The target is a DnaJ domain-containing protein from a Chthoniobacterales bacterium.

Target sequence: MTDYFVLLDQPRSPWLDPENLKQVFHQKTLRDHPDAQAHDSSQAIAEANFADVNEAYRVLRDPKRRLHHLLTLEKQTPSSATAEIPREIEELFSVVAALTRKSDEVIQRRALATTALGRSLMKGAIAEVEADVRQALARLSKLHSEALTQLQEARESWTAAKLHALYLQFSYLTRWMSQLEEKRLQLNV

Starting minibinder sequence: MREQIESLIAQLSEAADKADPEDRFIYQDDVRIARRLLESGEKDLDDVLTAAKINLADSLRSLANQ

In silico complex, binder last:
């Protein structure tokens, strides 16, 4: 298992300084870029190192993927652990599900509207659902920020159970945000 | 509606079985949470069904990218 924290000169921690991570990434990609190595016969090795550095950055910049990698490195694979969704995220479950159904319904009705009156009524319905989606995204963004704060608070001391619980929070938060953002874009077509 | 939800949970379980060992807990968490929501009786079954569909779509996308 490649240790991405080592590859990018980062502490093995659930929280990383984003500016430091970005700076080290840029430094390493300049040295390992295939063009920078082009006059050497080691171009295949440079291309492999560049790909590894890019993958390490993609993983470590993402709190969810960073936590997964950290759990794997700590050899603390959660199998029968009972990580729980925080109550606030669980309460948003119904809101996200209901808005997904409402969005799909008005998108389908818009596609079937063939009269000027029907299209005009659909503009109002679309705008109403879009406003609700934006409000739910704002609530999810707030919870995501709170999870980031918890990640930072765990930067010097953590347990596998804490990491698993944070992973679950980020997993559902990012999933719900992605789902609703896709619906928001579809509503604006 | 309960039968549709049980079918989607079974498909999530199948995704967990097909996942790489280091990723399996991710899919097992989705199965466990979906079962809890269904069995609690506290959630509208339409919402549980919709969430299971979202989870399964995400799981299948992730599995295809392994």
């Amino acid at each position: 298992m490649t240790d991405y924290f080592v590859l990018l000169d980062q502490p093995r921690s659930p929280w990383l300084d984003p500016e430091n991570l970005k700076q080290v990434f840029h430094q390493k990609t300049l040295r390992d870029h295939p063009d920078a190595q082009a006059h050497d016969s080691s171009q295949a090795i440079a291309e492999a190192n560049f790909a590894d550095v890019n993958e390490a950055y993609r993983v470590l910049r993402d709190p969810k993927r960073r936590l997964h990698h950290l759990l794997t490195l700590e050899k603390q694979t959660p199998s029968s652990a009972t990580a729980e969704i925080p109550r606030e995220i669980e309460e948003l479950f119904s809101v996200v599900a209901a808005l997904t159904r409402k969005s799909d319904e008005v998108i389908q009705r818009r596609a079937l509207a063939t009269t000027a009156l029907g299209r005009s009524l659909m503009k109002g319905a679309i705008a109403e659902v879009e406003a609700d989606v934006r409000q739910a995204l704002a609530r999810l963004s707030k919870l995501h920020s709170e999870a980031l704060t918890q990640l930072q608070e765990a930067r010097e001391s953590w347990t596998a159970a804490k990491l698993h619980a944070l992973y679950l929070q980020f997993s559902y938060l990012t999933r719900w945000m992605s789902q609703l953002e896709e619906k928001r874009l579809q509503l604006n077509v | 509606m309960r039968e549709q939800i049980e079918s989607l949970i079974a498909q999530l379980s199948e995704a967990a079985d097909k996942a790489d060992p280091e990723d399996r807990f991710i899919y097992q968490d989705d199965v466990r949470i979906a079962r809890r929501l269904l069995e609690s009786g506290e959630k509208d079954l339409d919402d549980v069904l919709t969430a299971a569909k979202i989870n399964l779509a995400d799981s299948l996308r992730s599995l295809a990218n392994q």

Every structure and binding effect described here is a computational prediction, not a measurement.

Problem: Binder Arg32, in helix 2, hydrogen-bonds to the backbone of target Ala83. Is R32K predicted to make a better or a worse binder?

Solution: A far worse binder. Lys32 only grazes target Ala81, Thr82 and Ala83, and binder Asp29 loses its hydrogen bond to target His164. Lysine probably cannot reproduce arginine's reach and bonding geometry.

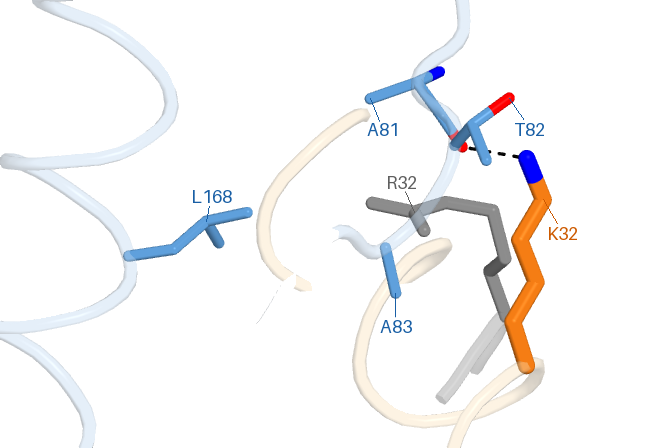
R32K near target Ala81, Thr82 and Ala83, with the old side chain gray, the new one orange and target residues blue. Each close-up shows one of several predicted models, with close polar atoms joined by dashes; the text goes by what most predictions agree on, which may be fewer bonds.

Problem: Binder Ala51, in helix 3, lightly brushes target Phe93. Does A51R strengthen predicted binding?

Solution: No, predicted binding gets far weaker. No reliable complex emerges, perhaps because a long, charged side chain fits poorly against this aromatic patch.

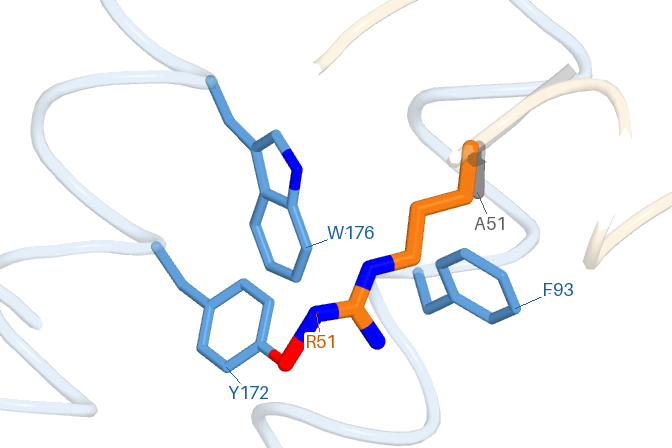
A51R beside target Phe93, Tyr172 and Trp176.

Problem: Binder Phe25, in helix 2, rests against target His68, Pro78, His164 and Tyr167. Binder Thr50, in helix 3, contacts target Ala97 and Thr100 and hydrogen-bonds to Arg101. Does modelled binding get worse or better with F25K+T50W?

Solution: Far worse, most likely. The mutant cannot be placed with confidence. Lost aromatic packing or crowding by tryptophan could each be responsible.

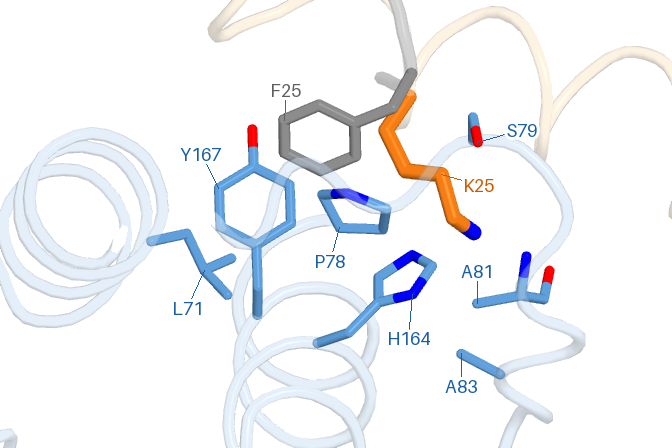
F25K, with the mutant laid onto the earlier pose, near target Pro78, His164 and Tyr167.

Problem: Binder Arg32 bonds to the backbone of target Ala83, while binder Val48, in helix 3, has no stable target contact. Is R32K+V48T expected to help or harm binding?

Solution: It is expected to harm it greatly, and the binder's placement becomes uncertain. R32K is damaging alone, so the effect of the more polar Thr48 is unknown.

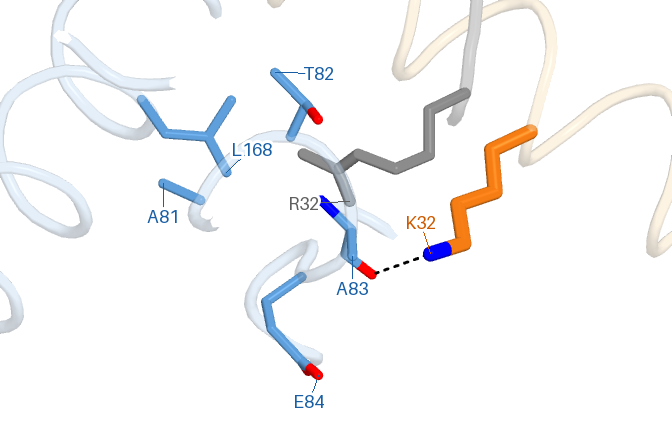
R32K near target Ala81, Thr82, Ala83 and Glu84.

Problem: Binder Ile54, in helix 3, lies against target Thr100, Arg175 and Gln179. Does I54R make a better or a worse binder in the prediction?

Solution: A far worse one, with no dependable bound arrangement. Arginine removes compact hydrophobic packing and may be repelled by target Arg175.

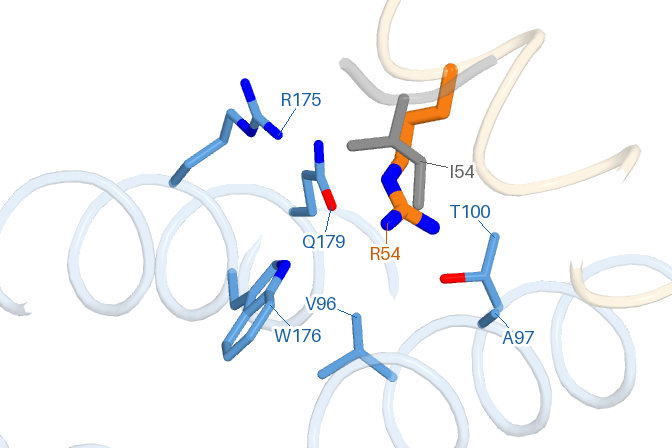
I54R among target Thr100, Arg175, Trp176 and Gln179.

Problem: Binder Ile26, in helix 2, leans on target Tyr167. Does I26R strengthen computed binding?

Solution: Yes, computed binding strengthens, and I26R is carried forward in the best design so far. Arg26 still contacts target Tyr167, while binder Phe25, Arg32 and Arg36 gain packing with target Thr77, Ala83 and Ile85, respectively. Arginine can sit favorably against an aromatic ring, and these effects may outweigh the like charge of nearby target Arg175.

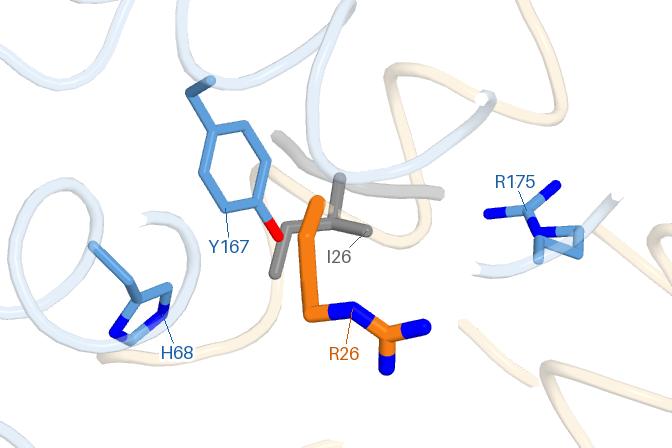
I26R with target His68, Tyr167 and Arg175.

Problem: Binder Glu22, in helix 2, touches target Thr72 and bonds through its backbone to target His68. Binder Asp47, in helix 3, contacts target Ala97, hydrogen-bonds to Ser94 and forms a salt bridge with Arg101. Does predicted binding get worse or better with E22D+D47I?

Solution: Much worse, most likely. Asp22 preserves the old contacts, but Ile47 keeps only packing with target Ser94, and binder Asp46 loses its backbone bond to target Arg101. The lost polar contacts are the likelier cause, though neither mutation is tested alone.

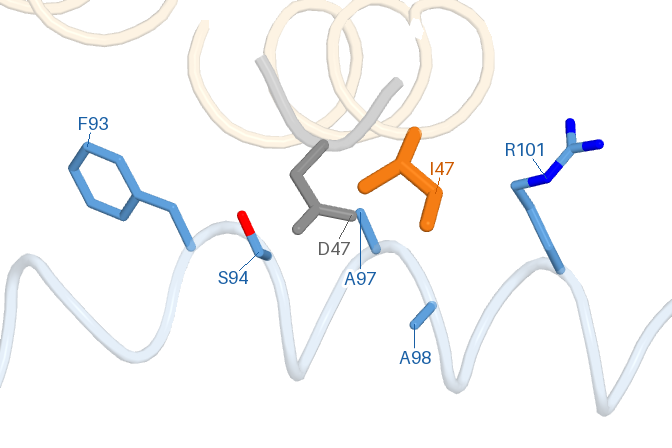
D47I near target Ser94, Ala97 and Arg101.

Problem: Binder Glu22 contacts target His68 and Thr72. Does E22F help or harm modelled binding?

Solution: It harms it badly. Phe22 nestles among target His68, Leu71, Thr77, Pro78 and Tyr167, but the binder shifts, and its Asp23 and Phe25 both lose target His68. The new ring may compete for the surface Phe25 already occupies.

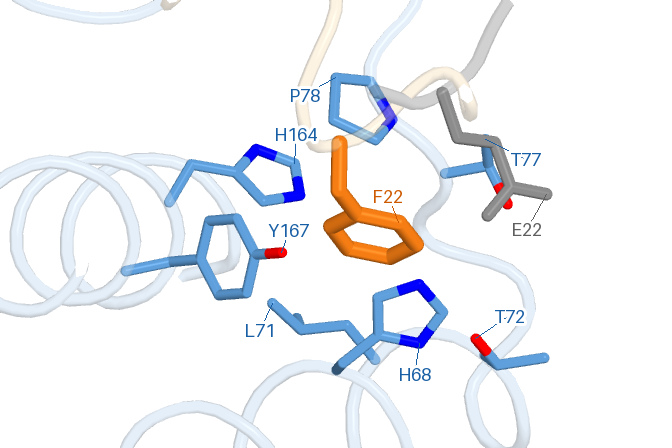
E22F near target His68, Thr77, Pro78 and Tyr167, with the old binder laid onto the new pose.

Problem: Binder Glu22 meets target His68 and Thr72, and binder Asp58, in helix 3, forms a salt bridge with target Arg175. Is E22F+D58N predicted to give a better or a worse binder?

Solution: A far worse binder. Phe22 again takes up the patch around target Pro78 as the binder moves, and neutral Asn58 merely skims target Gln179. Displacement probably hurts again, and the missing salt bridge may contribute.

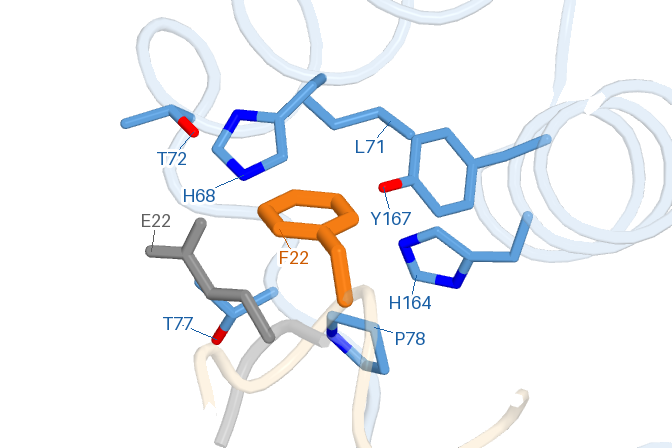
E22F near target Pro78, His164 and Tyr167, with the old binder superimposed on the new pose.

Problem: Binder Arg26 lies on target Tyr167, close to Arg175. Does R26V strengthen predicted binding?

Solution: No, predicted binding gets weaker. Val26 contacts target Tyr167 and Ser171, but the binder repositions, separating its Asp23 and Phe25 from target His68. Since arginine outperforms both isoleucine and valine, a long, flexible side chain seems to suit this site.

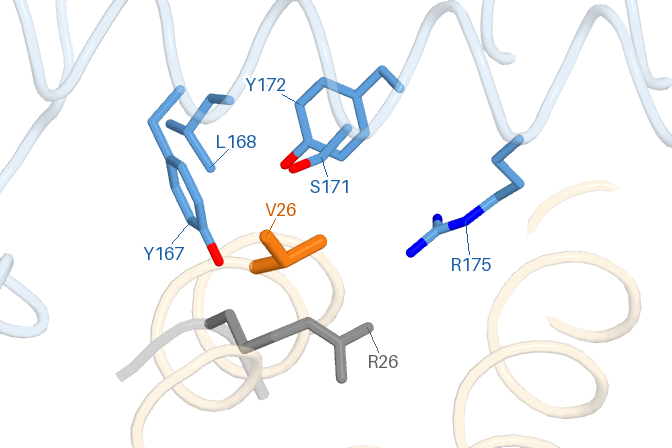
R26V beside target Tyr167, Ser171 and Arg175.

Problem: Binder Arg36, in helix 2, rests on target Ile85, and binder Ala51 just reaches target Phe93 and Ala97. Does computed binding get worse or better with R36K+A51L?

Solution: Better, most likely, and both mutations join I26R in the best design so far. Leu51 packs against target Phe93, Ala97 and Trp176, and binder Ile33 and Ile54 gain target Leu168 and Trp176, respectively. Lys36 only grazes target Glu90. Leucine plausibly fills a hydrophobic hollow that alanine leaves open and arginine does not suit, but neither mutation is isolated.

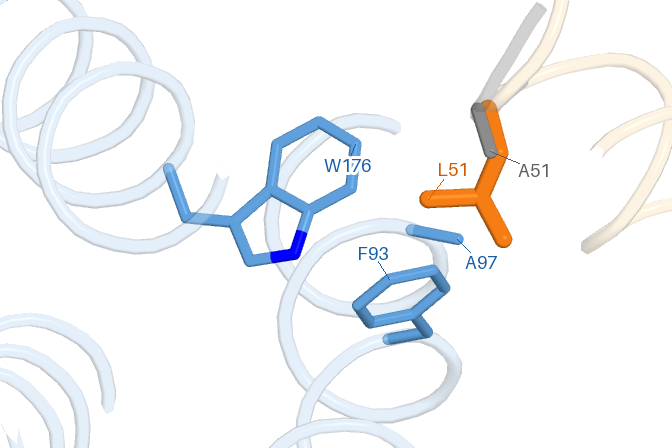
A51L with target Phe93, Ala97 and Trp176.

Problem: Binder Phe25 contacts target His68, Thr77, Pro78, His164 and Tyr167, while Glu42, in a binder loop, has no lasting target partner. Does F25P+E42L help or harm predicted binding?

Solution: It harms it severely. Pro25 scarcely reaches target His68, and Leu42 only brushes target Glu90. Proline removes the aromatic ring and may distort helix 2, making it the likelier cause, although the two effects cannot be separated.

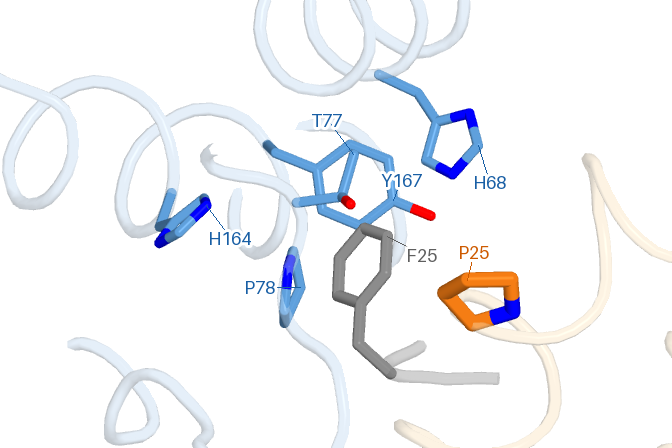
F25P near target His68, Pro78, His164 and Tyr167.

Problem: Binder Asn55, in helix 3, hydrogen-bonds to target Tyr172 and Arg175. Does N55S make a better or a worse binder in the model?

Solution: A far worse binder, which finds no convincing position on the target. Serine may be too short to bridge these partners.

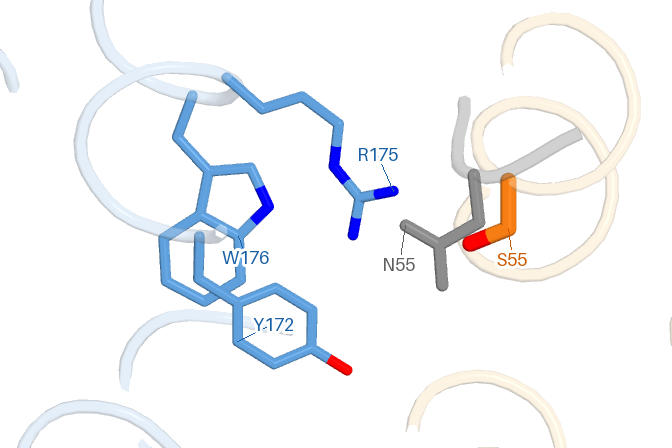
N55S beside target Tyr172, Arg175 and Trp176.

Problem: Binder Arg32 still hydrogen-bonds to the backbone of target Ala83. Does R32N strengthen modelled binding?

Solution: No, modelled binding weakens. Asn32 bonds to the backbone of target Ser80 instead, while binder Ile33 and Ile54 lose target Leu168 and Trp176, respectively. Like lysine, asparagine appears unable to hold this target loop as arginine does.

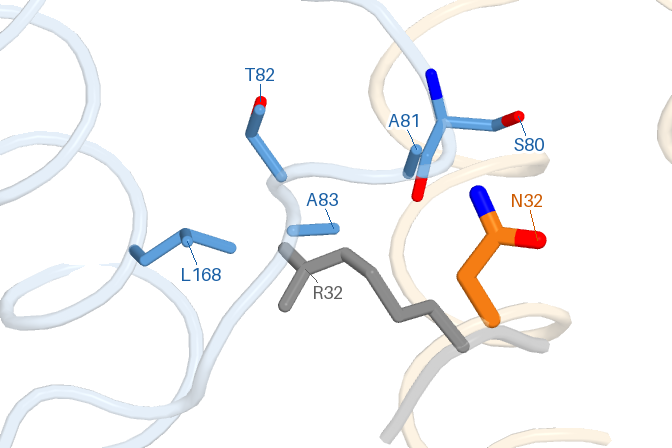
R32N near target Ser80, Ala83 and Leu168.

Problem: Binder Asp30, in helix 2, hydrogen-bonds to target Tyr172 and forms a salt bridge with Arg175. Does predicted binding get worse or better with D30R?

Solution: Far worse, most likely. No trustworthy complex results, probably because reversing the charge turns attraction to target Arg175 into repulsion.

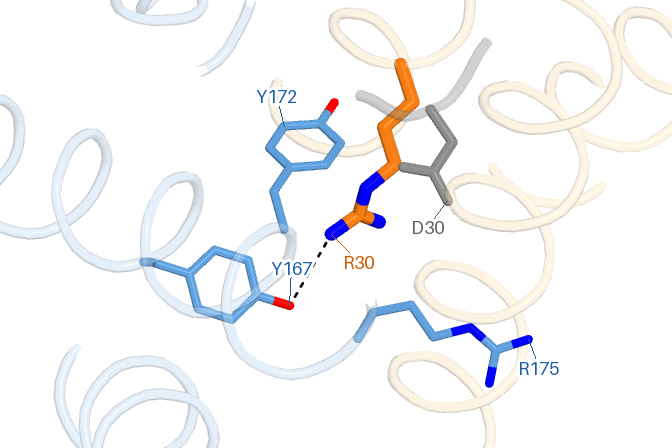
D30R with target Tyr167, Tyr172 and Arg175.

Problem: Binder Asn55 links target Tyr172 and Arg175 through hydrogen bonds. Does N55G help or harm computed binding?

Solution: It harms it greatly. Gly55 hardly meets target Arg175, and binder Leu51 and Ile54 both lose target Trp176. As with serine, the missing amide probably matters, and glycine may also loosen the helix.

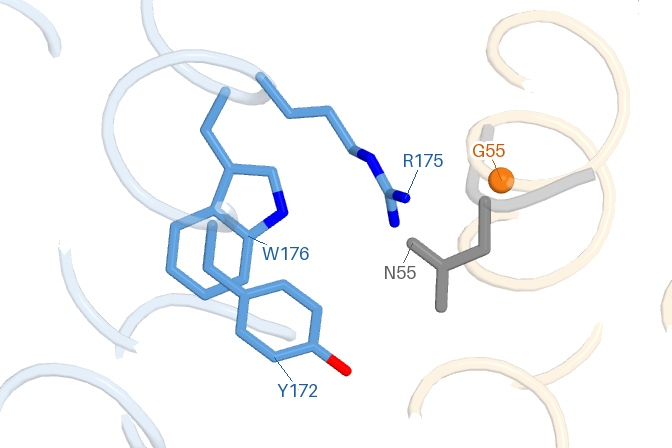
N55G near target Tyr172, Arg175 and Trp176.

Problem: Binder Asp47 sits against target Ser94 and Ala97 and pairs its charge with Arg101. Is D47E expected to make a better or a worse binder?

Solution: A far worse binder. Glu47 keeps the packing and hydrogen-bonds to target Ser94, but loses the salt bridge. Binder Asp46 takes over that pairing, yet its backbone and binder Thr50 lose their hydrogen bonds to target Arg101. This network seems to need aspartate's length as well as its charge.

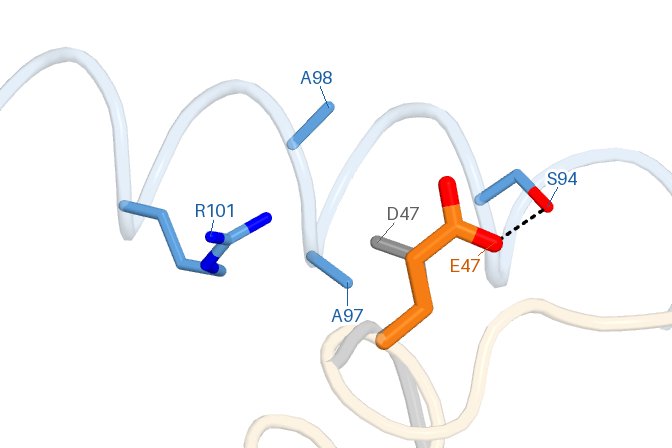
D47E beside target Ser94, Ala97 and Arg101.

The best design overall is I26R+R36K+A51L, which is predicted to bind far better than the starting design and has a confidently modelled interface.

Final sequence: MREQIESLIAQLSEAADKADPEDRFRYQDDVRIARKLLESGEKDLDDVLTLAKINLADSLRSLANQ

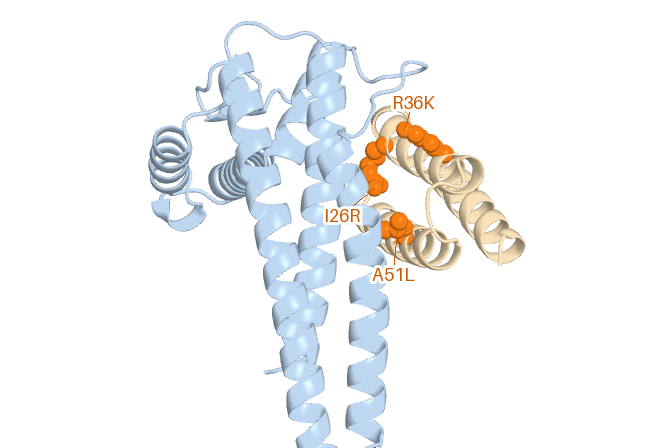
The final complex, with the target pale blue, the binder pale orange and the side chains that differ from the start as orange spheres.

On binder helix 2, the predictions favor an aromatic Phe25 against target His68, Pro78 and Tyr167, a long Arg26 on target Tyr167, and Arg32 reaching the backbone of target Ala83. On helix 3, they favor hydrophobic Leu51 and Ile54 around target Phe93 and Trp176, although Leu51 is tested only alongside Lys36.

They also favor closely matched polar partners: acidic binder Asp30 and Asp58 for target Arg175, the amide of binder Asn55 for target Tyr172 and Arg175, and a short, acidic binder Asp47 for target Arg101. They disfavor arginine at binder positions 30, 51 and 54, phenylalanine at 22, and shorter side chains at 32 and 55. Even mutations that preserve charge, such as R32K and D47E, can cost a great deal of predicted binding.